# Nanobody variants against a peptidase M4 C-terminal domain

The target is a bacterial peptidase M4 C-terminal domain-containing protein.

Target sequence: MNRGALKGPFFYGRRKPLPRNGGVHTNSGIVNKAAYLLSQGGTHYGVSVTGIGRDKMGNIFYRALAYYLTPTANFSQLRAACVQAAADLYGSTSQEVNAVKQAFNAVGVY

Starting nanobody, numbered sequentially like the target: QVQLQESGGGLVQPGGSLRLSCAASGTSDLGYLVGWYRQAPGKERELVASILGDDYIPYAESVEGRFTISRDNVKNTLYLQMNSLKPEDTAMYYCRDLSNFSWGQGTQVTVSS

Co-folded model of the target and the binder:
């Protein structure tokens, strides 16, 4: 896979704070926050997430998008797709699968 | 929520180029997990290019080296530059913002030999 020519200034980025009113409740921020936590790790609303790095996060989301997620998917289906993608790539009992679950737990998606 | 509008499709000869645009409007910016899909007649919608974070930008093998996805966060717009177009690229092209599961309405690309 080629790196893009894009100089994307940021993903989730340090410049884009969580929404102020409980954060997790705006649809536009939830997936971005889960992806950030999965990549970088952290504690969000008392839930700790082990970061697995940008490359593994990208691999997981790409596989989920390309092979598992349907055109009509919702947040819970995205979680399931990412868990399955992580299991495919890294093993069903891997730290990466656990990190995906932690990241989605942290943003209130089960 | 965000509404997405694709544009830039049209009729083009093989070997030609087109640049698709996906303008986001409404109350939210485009998310950080975005992509272009296409659907040819009688086929399933397939992911052709995506931006998954700052610098993870995967392409489908069939378009790698010919298509370039990019975004302009000031204009809140996602782009797909399509070069060296082939008849097989004929499809309805859709942008998608995974952050809120939005789809655009689509723009038709027809590459006629």
């Amino acid at each position: 896979m080629n790196r893009g020519a894009l100089k994307g200034p940021f993903f989730y980025g340090r410049r884009k704070p969580l929404p102020r009113n409980g954060g997790v409740h705006t649809n536009s921020g939830i997936v971005n926050k889960a992806a950030y936590l999965l990549s970088q790790g952290g504690t969000h609303y008392g839930v700790s997430v082990t970061g697995i790095g940008r490359d593994k996060m990208g691999n997981i989301f790409y596989r989920a998008l390309a092979y598992y997620l349907t055109p009509t998917a919702n947040f819970s289906q995205l979680r399931a797709a990412c868990v399955q993608a992580a299991a495919d790539l890294y093993g069903s009992t891997s730290q990466e699968v656990n990190a995906v679950k932690q990241a989605f737990n942290a943003v209130g998606v089960y | 929520q965000v509404q997405l509008q694709e544009s830039g499709g049209g009729l083009v000869q093989p070997g030609g180029s087109l640049r698709l645009s996906c303008a986001a409007s409404g109350t939210s910016d485009l998310g950080y997990l975005v992509g272009w899909y296409r659907q040819a007649p009688g086929k399933e919608r397939e992911l052709v290019a995506s931006i998954l974070g700052d610098d993870y930008i995967p392409y489908a093998e069939s378009v790698e080296g010919r298509f370039t996805i990019s975004r302009d966060n000031v204009k809140n717009t996602l782009y797909l530059q399509m070069n060296s177009l082939k008849p097989e690229d004929t499809a309805m092209y859709y942008c998608r913002d995974l952050s809120n599961f939005s789809w655009g309405q689509g723009t038709q690309v027809t590459v006629s030999s």

All structures and binding effects here are a model's predictions, presumably reasonable but never measured.

## Y32F and Y56L

Binder Tyr32 contacts target Phe10, Phe11, Tyr12 and Asn32, while binder Tyr56 lies against target Gly58 and hydrogen-bonds to Asn59. In prediction, the double variant looks like a worse binder than the starting design, which remains the reference. The model cannot place it reliably. Both replacements remove a hydroxyl, and either could be responsible.

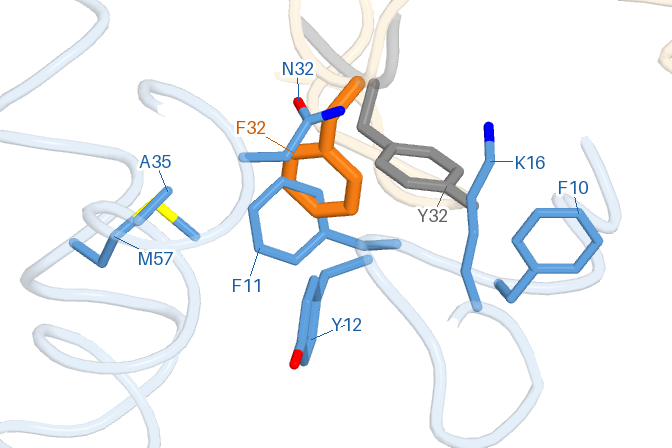
Y32F on the earlier pose near target Phe10, Phe11, Tyr12 and Asn32, with the old side chain gray, the new one orange and the target blue. These views use one predicted model apiece and draw its polar contacts as dashes; the description keeps to bonds found in a majority of the models.

## S50I and P58L

In CDR2, binder Ser50 grazes target Tyr62 and binder Pro58 rests against it. Engineered into the reference, these replacements greatly tighten predicted binding, and the variant becomes the reference. Ile50 meets target Tyr62 and Leu65, and Leu58 meets Gly58 and Tyr62. The binder shifts, losing hydrogen bonds to target Asn32 and Asn59 but bringing its Leu33 against target Val31 and Leu65. Fuller burial of this hydrophobic helical surface probably explains the pair's gain.

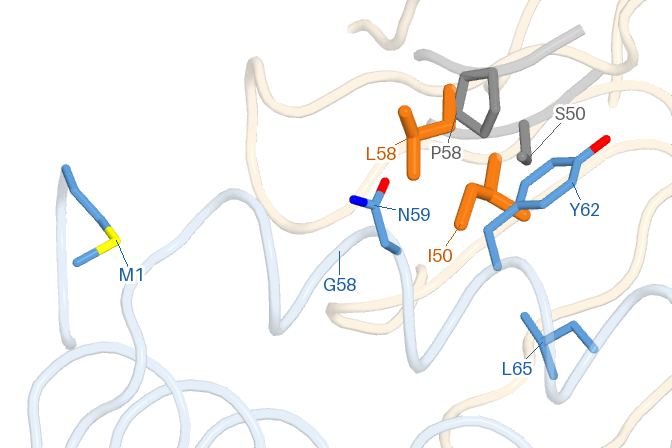
S50I and P58L beside target Gly58, Tyr62 and Leu65.

## I50S and Y56L

Binder Ile50 covers target Tyr62 and Leu65; binder Tyr56 now contacts target Arg54 and Gly58 and hydrogen-bonds to Asp55. The predicted effect of replacing both is much weaker binding. No dependable pose emerges, and the presumed costs in hydrophobic cover and hydrogen bonding cannot be separated.

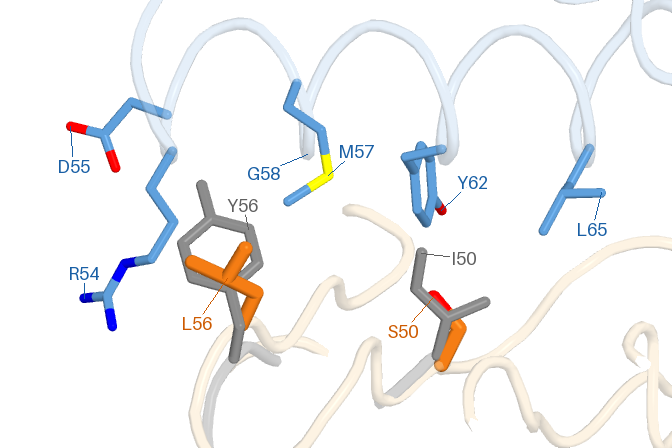
I50S and Y56L on the earlier pose, with target Arg54, Asp55, Tyr62 and Leu65.

## L58F and L98F

Binder Leu58 contacts target Gly58 and Tyr62, and binder Leu98, in CDR3, contacts target Leu65. Next to the reference, this variant is predicted to bind about equally well, and it is not kept. Phe58 adds target Asn59, Phe98 adds Leu69, and binder Tyr37 gains a hydrogen bond to the target's Leu65 backbone. The extra contacts bring no net benefit.

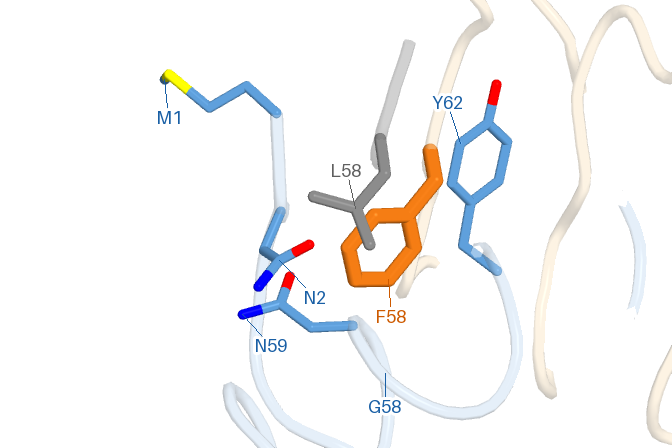
L58F beside target Gly58, Asn59 and Tyr62.

## T27S and F101N

Binder Thr27 only brushes target His25, whereas binder Phe101 sits among target Leu69, Ala73, Asn74, Phe75 and Leu78. The variant looks like a much worse binder in the model, which finds no convincing pose. F101N is the likelier cause, since a small polar amide should cover that largely nonpolar patch poorly.

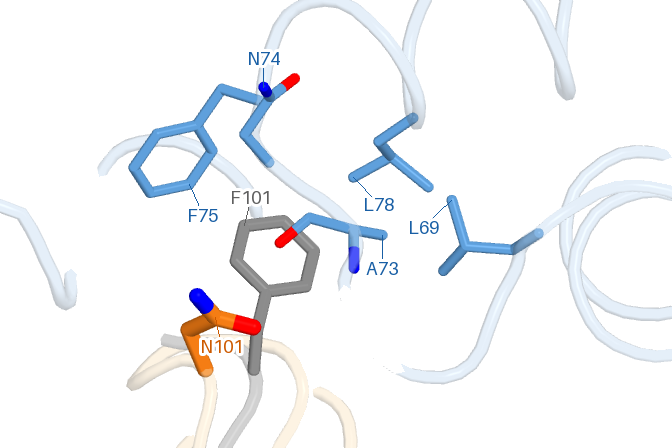
F101N on the earlier pose, among target Leu69, Phe75 and Leu78.

## Y56G and L58M

Binder Tyr56 engages target Arg54, Asp55 and Gly58, and binder Leu58 lies on target Gly58 and Tyr62. Together, the replacements sharply loosen predicted binding and leave the pose uncertain. Glycine removes a whole side chain and makes CDR2 more flexible, which may matter more than the milder change to methionine.

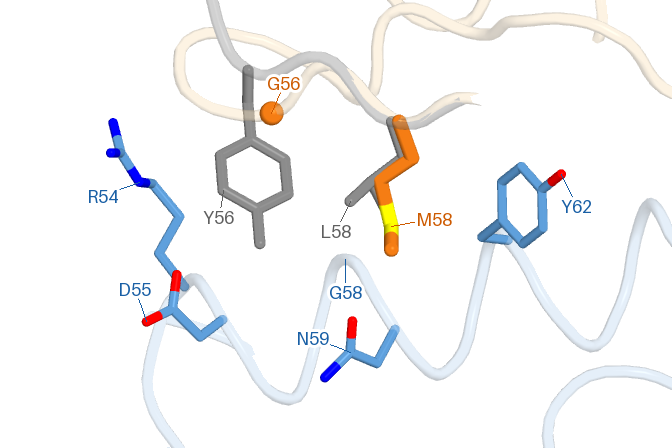
Y56G and L58M on the earlier pose, near target Arg54, Asp55 and Tyr62.

## L98F

Binder Leu98 contacts only target Leu65. The predicted effect of L98F alone is stronger binding, and the replacement joins the reference. The ring spans target Leu65 and Leu69, and the shifted pose again lets binder Tyr37 bond to the target's Leu65 backbone. Wider hydrophobic cover plausibly helps. By comparison, L58F seems to have cancelled this benefit earlier.

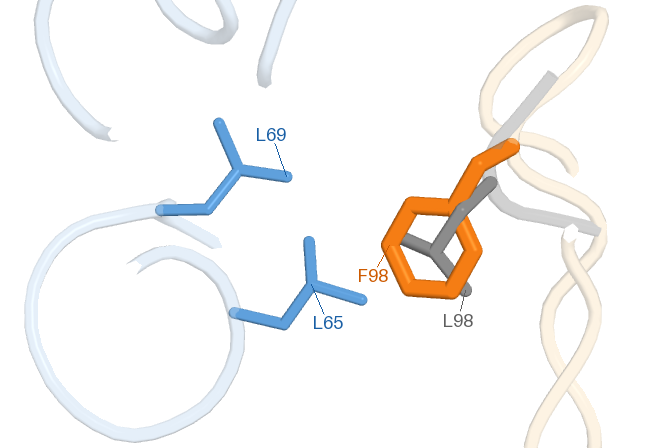
L98F with target Leu65 and Leu69.

## Y59F and R96L

Binder Tyr59 makes glancing contact with target Tyr62. Binder Arg96 rests on target Pro71 and hydrogen-bonds to the backbone of Thr70 and Pro71. Next to the reference, this variant is expected to bind worse. Phe59 stays marginal, Leu96 finds no consistent partner, and binder Phe101 leaves target Leu69. Binder Arg45 reaches target Pro71, but probably cannot make up for the lost hydrogen bonds.

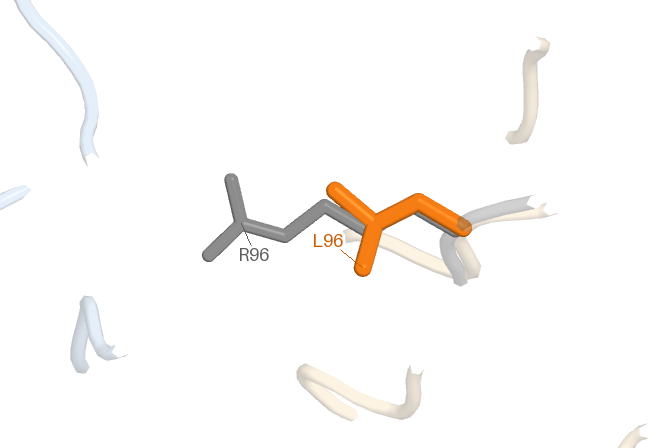
R96L, with no target residue near enough to draw.

## S99P

Binder Ser99, in CDR3, lightly touches target Phe75. The S99P variant looks like a far worse binder in prediction. Proline contacts target Asn27 and Ser28, but binder Phe101 loses target Leu69. Proline's constrained backbone may disturb how the loop presents that ring.

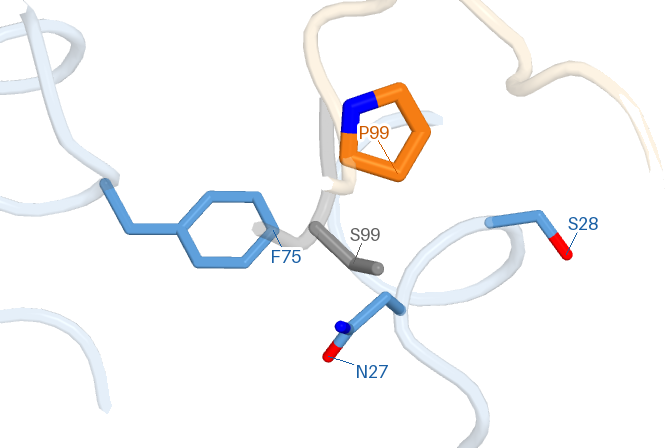
S99P near target Asn27, Ser28 and Phe75.

## L52N and F101R

Binder Leu52 contacts target Met57 and Phe61, and binder Phe101 occupies the target patch around Leu69, Phe75 and Leu78. Engineered into the reference, the pair greatly loosens modelled binding, with no trustworthy pose. Both put polar groups against hydrophobic surface, where shedding water is costly, so either could be the cause.

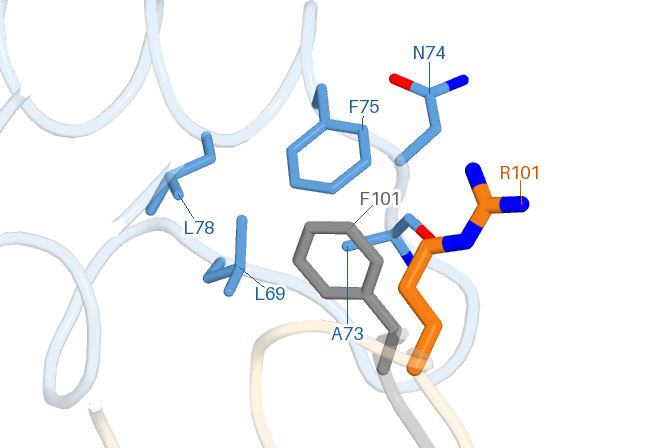
F101R on the earlier pose, among target Leu69, Phe75 and Leu78.

## L58W

Binder Leu58 touches target Pro9, Gly58 and Tyr62. The expected effect of L58W is much weaker binding. Tryptophan retains only Tyr62, and the displaced binder loses both the backbone hydrogen bond from its Ala60 to target Tyr62 and its Tyr32 contacts with target Val31 and Ala35. The indole appears too bulky here.

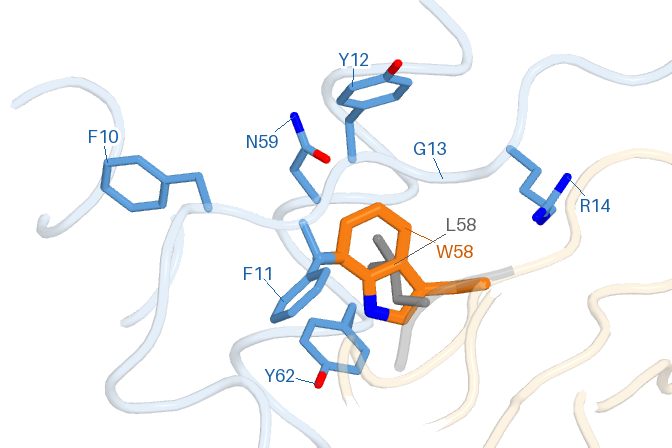
L58W near target Phe10, Asn59 and Tyr62.

## G31L

Binder Gly31, in CDR1, has no lasting contact with the target. Next to the reference, G31L is predicted to bind far worse. Leucine gains no partner, while binder Tyr32 loses target Val31 and Ala35 and binder Leu33 loses target Leu65. Glycine may permit a backbone shape that positions these neighbours.

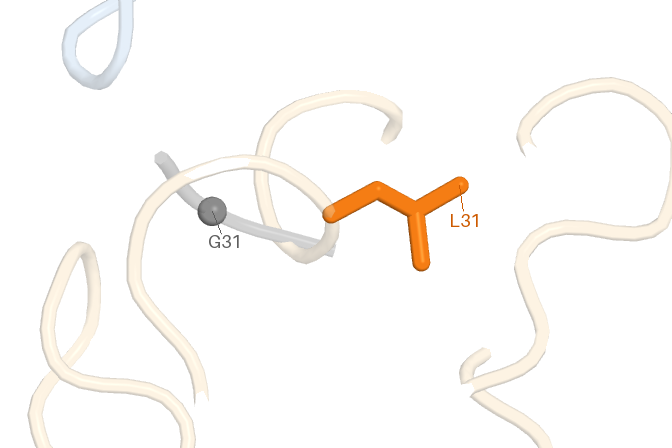
G31L, with no target residue within drawing range.

## Y32I

Binder Tyr32 lies along target Val31, Asn32 and Ala35. The Y32I variant looks like a much worse binder in the model. Isoleucine keeps only Asn32, and the pose moves, rearranging other contacts and separating binder Phe101 from target Leu78. A branched aliphatic group may substitute poorly for a flat ring.

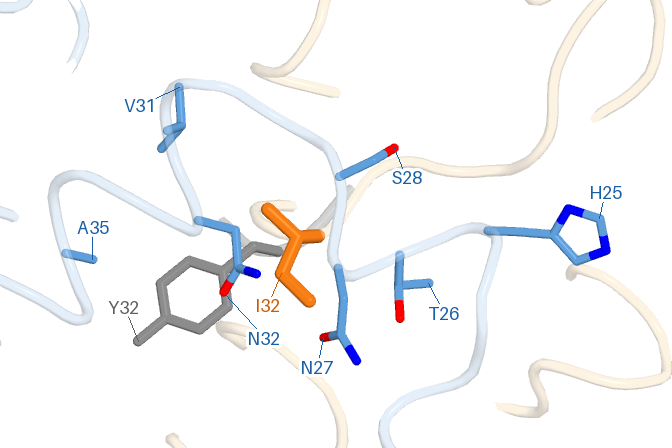
Y32I beside target Val31, Asn32 and Ala35.

## Y32V

This replacement puts a smaller side chain where binder Tyr32 meets target Val31, Asn32 and Ala35. Engineered into the reference, it also greatly loosens predicted binding. Valine reaches only Asn32, again suggesting a need for the ring.

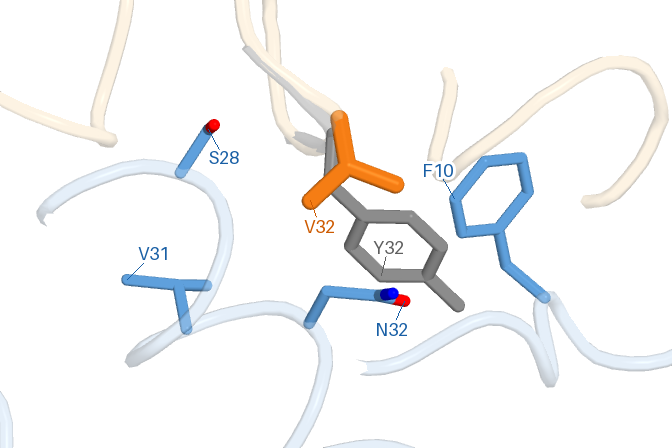
Y32V near target Val31 and Asn32.

## I50F

Binder Ile50 sits on target Tyr62 and Leu65. The computed effect of I50F is far weaker binding. The ring adds target Phe61, but binder Tyr32 loses target Val31 and binder Phe101 loses target Leu69. Extra bulk in the middle of the interface probably unseats its edges.

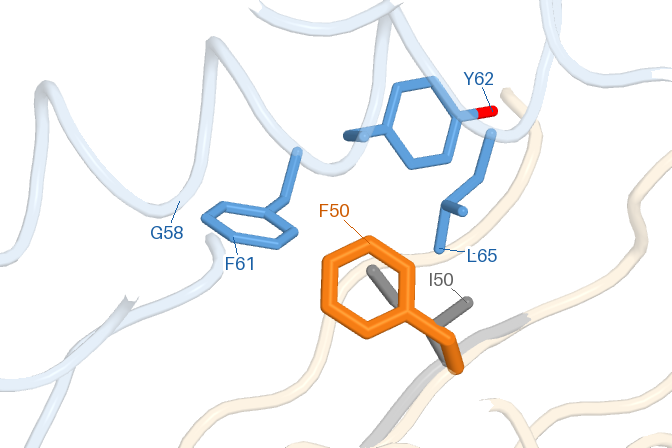
I50F against target Phe61, Tyr62 and Leu65.

## Y32F and L52F

Binder Tyr32 contacts target Val31, Asn32 and Ala35, and binder Leu52 contacts target Met57 and Phe61. Next to the reference, this variant is predicted to bind better, and both replacements are kept. Phe52 adds target Gly58, and binder Tyr56 gains target Met57, so improved packing there may contribute, though neither replacement is isolated. Phe32 touches only target Asn32, as isoleucine and valine did, so contacts alone do not explain why a ring is tolerated where they are not.

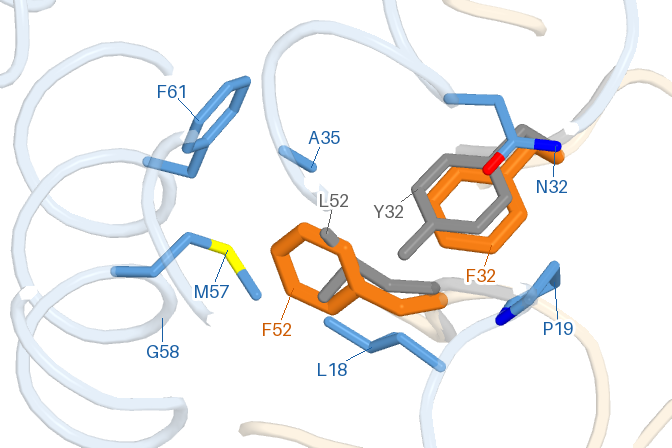
Y32F and L52F with target Asn32, Met57, Gly58 and Phe61.

## F32L and Y56L

Binder Phe32 contacts target Asn32; binder Tyr56 lies on target Arg54, Met57 and Gly58 and hydrogen-bonds to the Arg54 backbone. The variant looks like a far worse binder in prediction. Leu32 keeps its contact, but Leu56 loses the bond and Gly58, and binder Phe52 slides from target Gly58 and Phe61 to Ala35. Losing either ring might unsettle this packing.

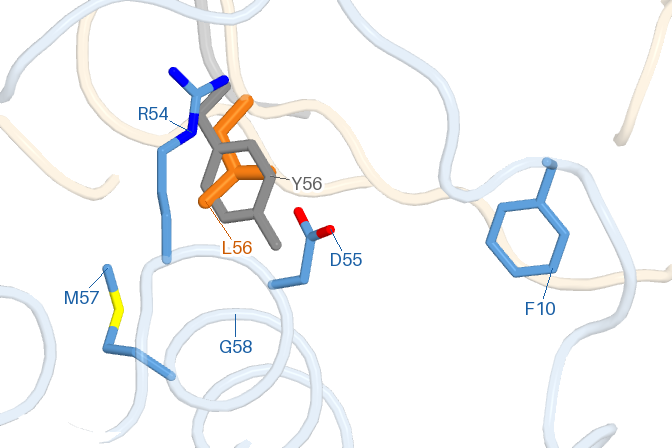
Y56L beside target Arg54, Met57 and Gly58.

## F32L and D55R

Binder Phe32 rests on target Asn32, while binder Asp55 has no persistent partner. Engineered into the reference, these replacements greatly loosen computed binding. Leu32 hardly reaches Asn32, Arg55 approaches the similarly charged target Arg54, and binder Tyr56 loses its hydrogen bond. Repulsion and ring loss are both plausible causes.

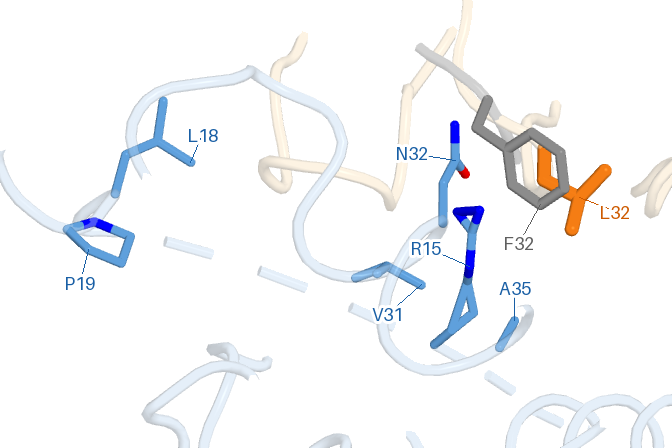
F32L near target Val31, Asn32 and Ala35.

## The resulting design and the target's preferences

The best design carries Y32F, S50I, L52F, P58L and L98F. It has a confidently modelled interface and is predicted to bind far better than the start.

Final sequence: QVQLQESGGGLVQPGGSLRLSCAASGTSDLGFLVGWYRQAPGKERELVAIIFGDDYILYAESVEGRFTISRDNVKNTLYLQMNSLKPEDTAMYYCRDFSNFSWGQGTQVTVSS

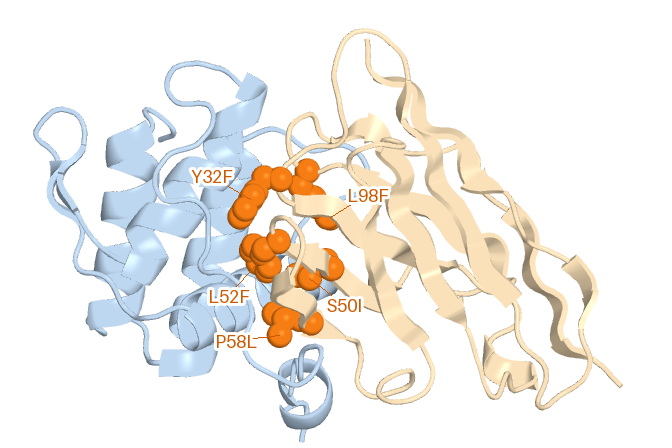
The final complex, with the target pale blue, the binder pale orange and the changed side chains as orange spheres.

The predictions favor well-fitted hydrophobic cover of the target helix bearing Met57, Phe61, Tyr62 and Leu65. Binder Leu33, Leu47, Ile50, Phe52 and Leu58 supply it, with medium aliphatic side chains preferred at 50 and 58. In CDR3, binder Phe98 bridges target Leu65 and Leu69, and binder Phe101 covers the patch around target Phe75 and Leu78. Binder position 32 appears to need an aromatic ring.

Binder Tyr37, Tyr56, Arg96 and Trp103 add hydrogen bonds to the target backbone at Leu65, Arg54, Thr70 and Pro71, and appear worth keeping.

The predictions disfavor binder Phe50, Trp58, Pro99, Leu31 and small aliphatic residues at 32. On weaker evidence from paired replacements, they also disfavor polar residues at binder 52 and 101, loss of binder Tyr56 or Arg96, and positive charge near target Arg54.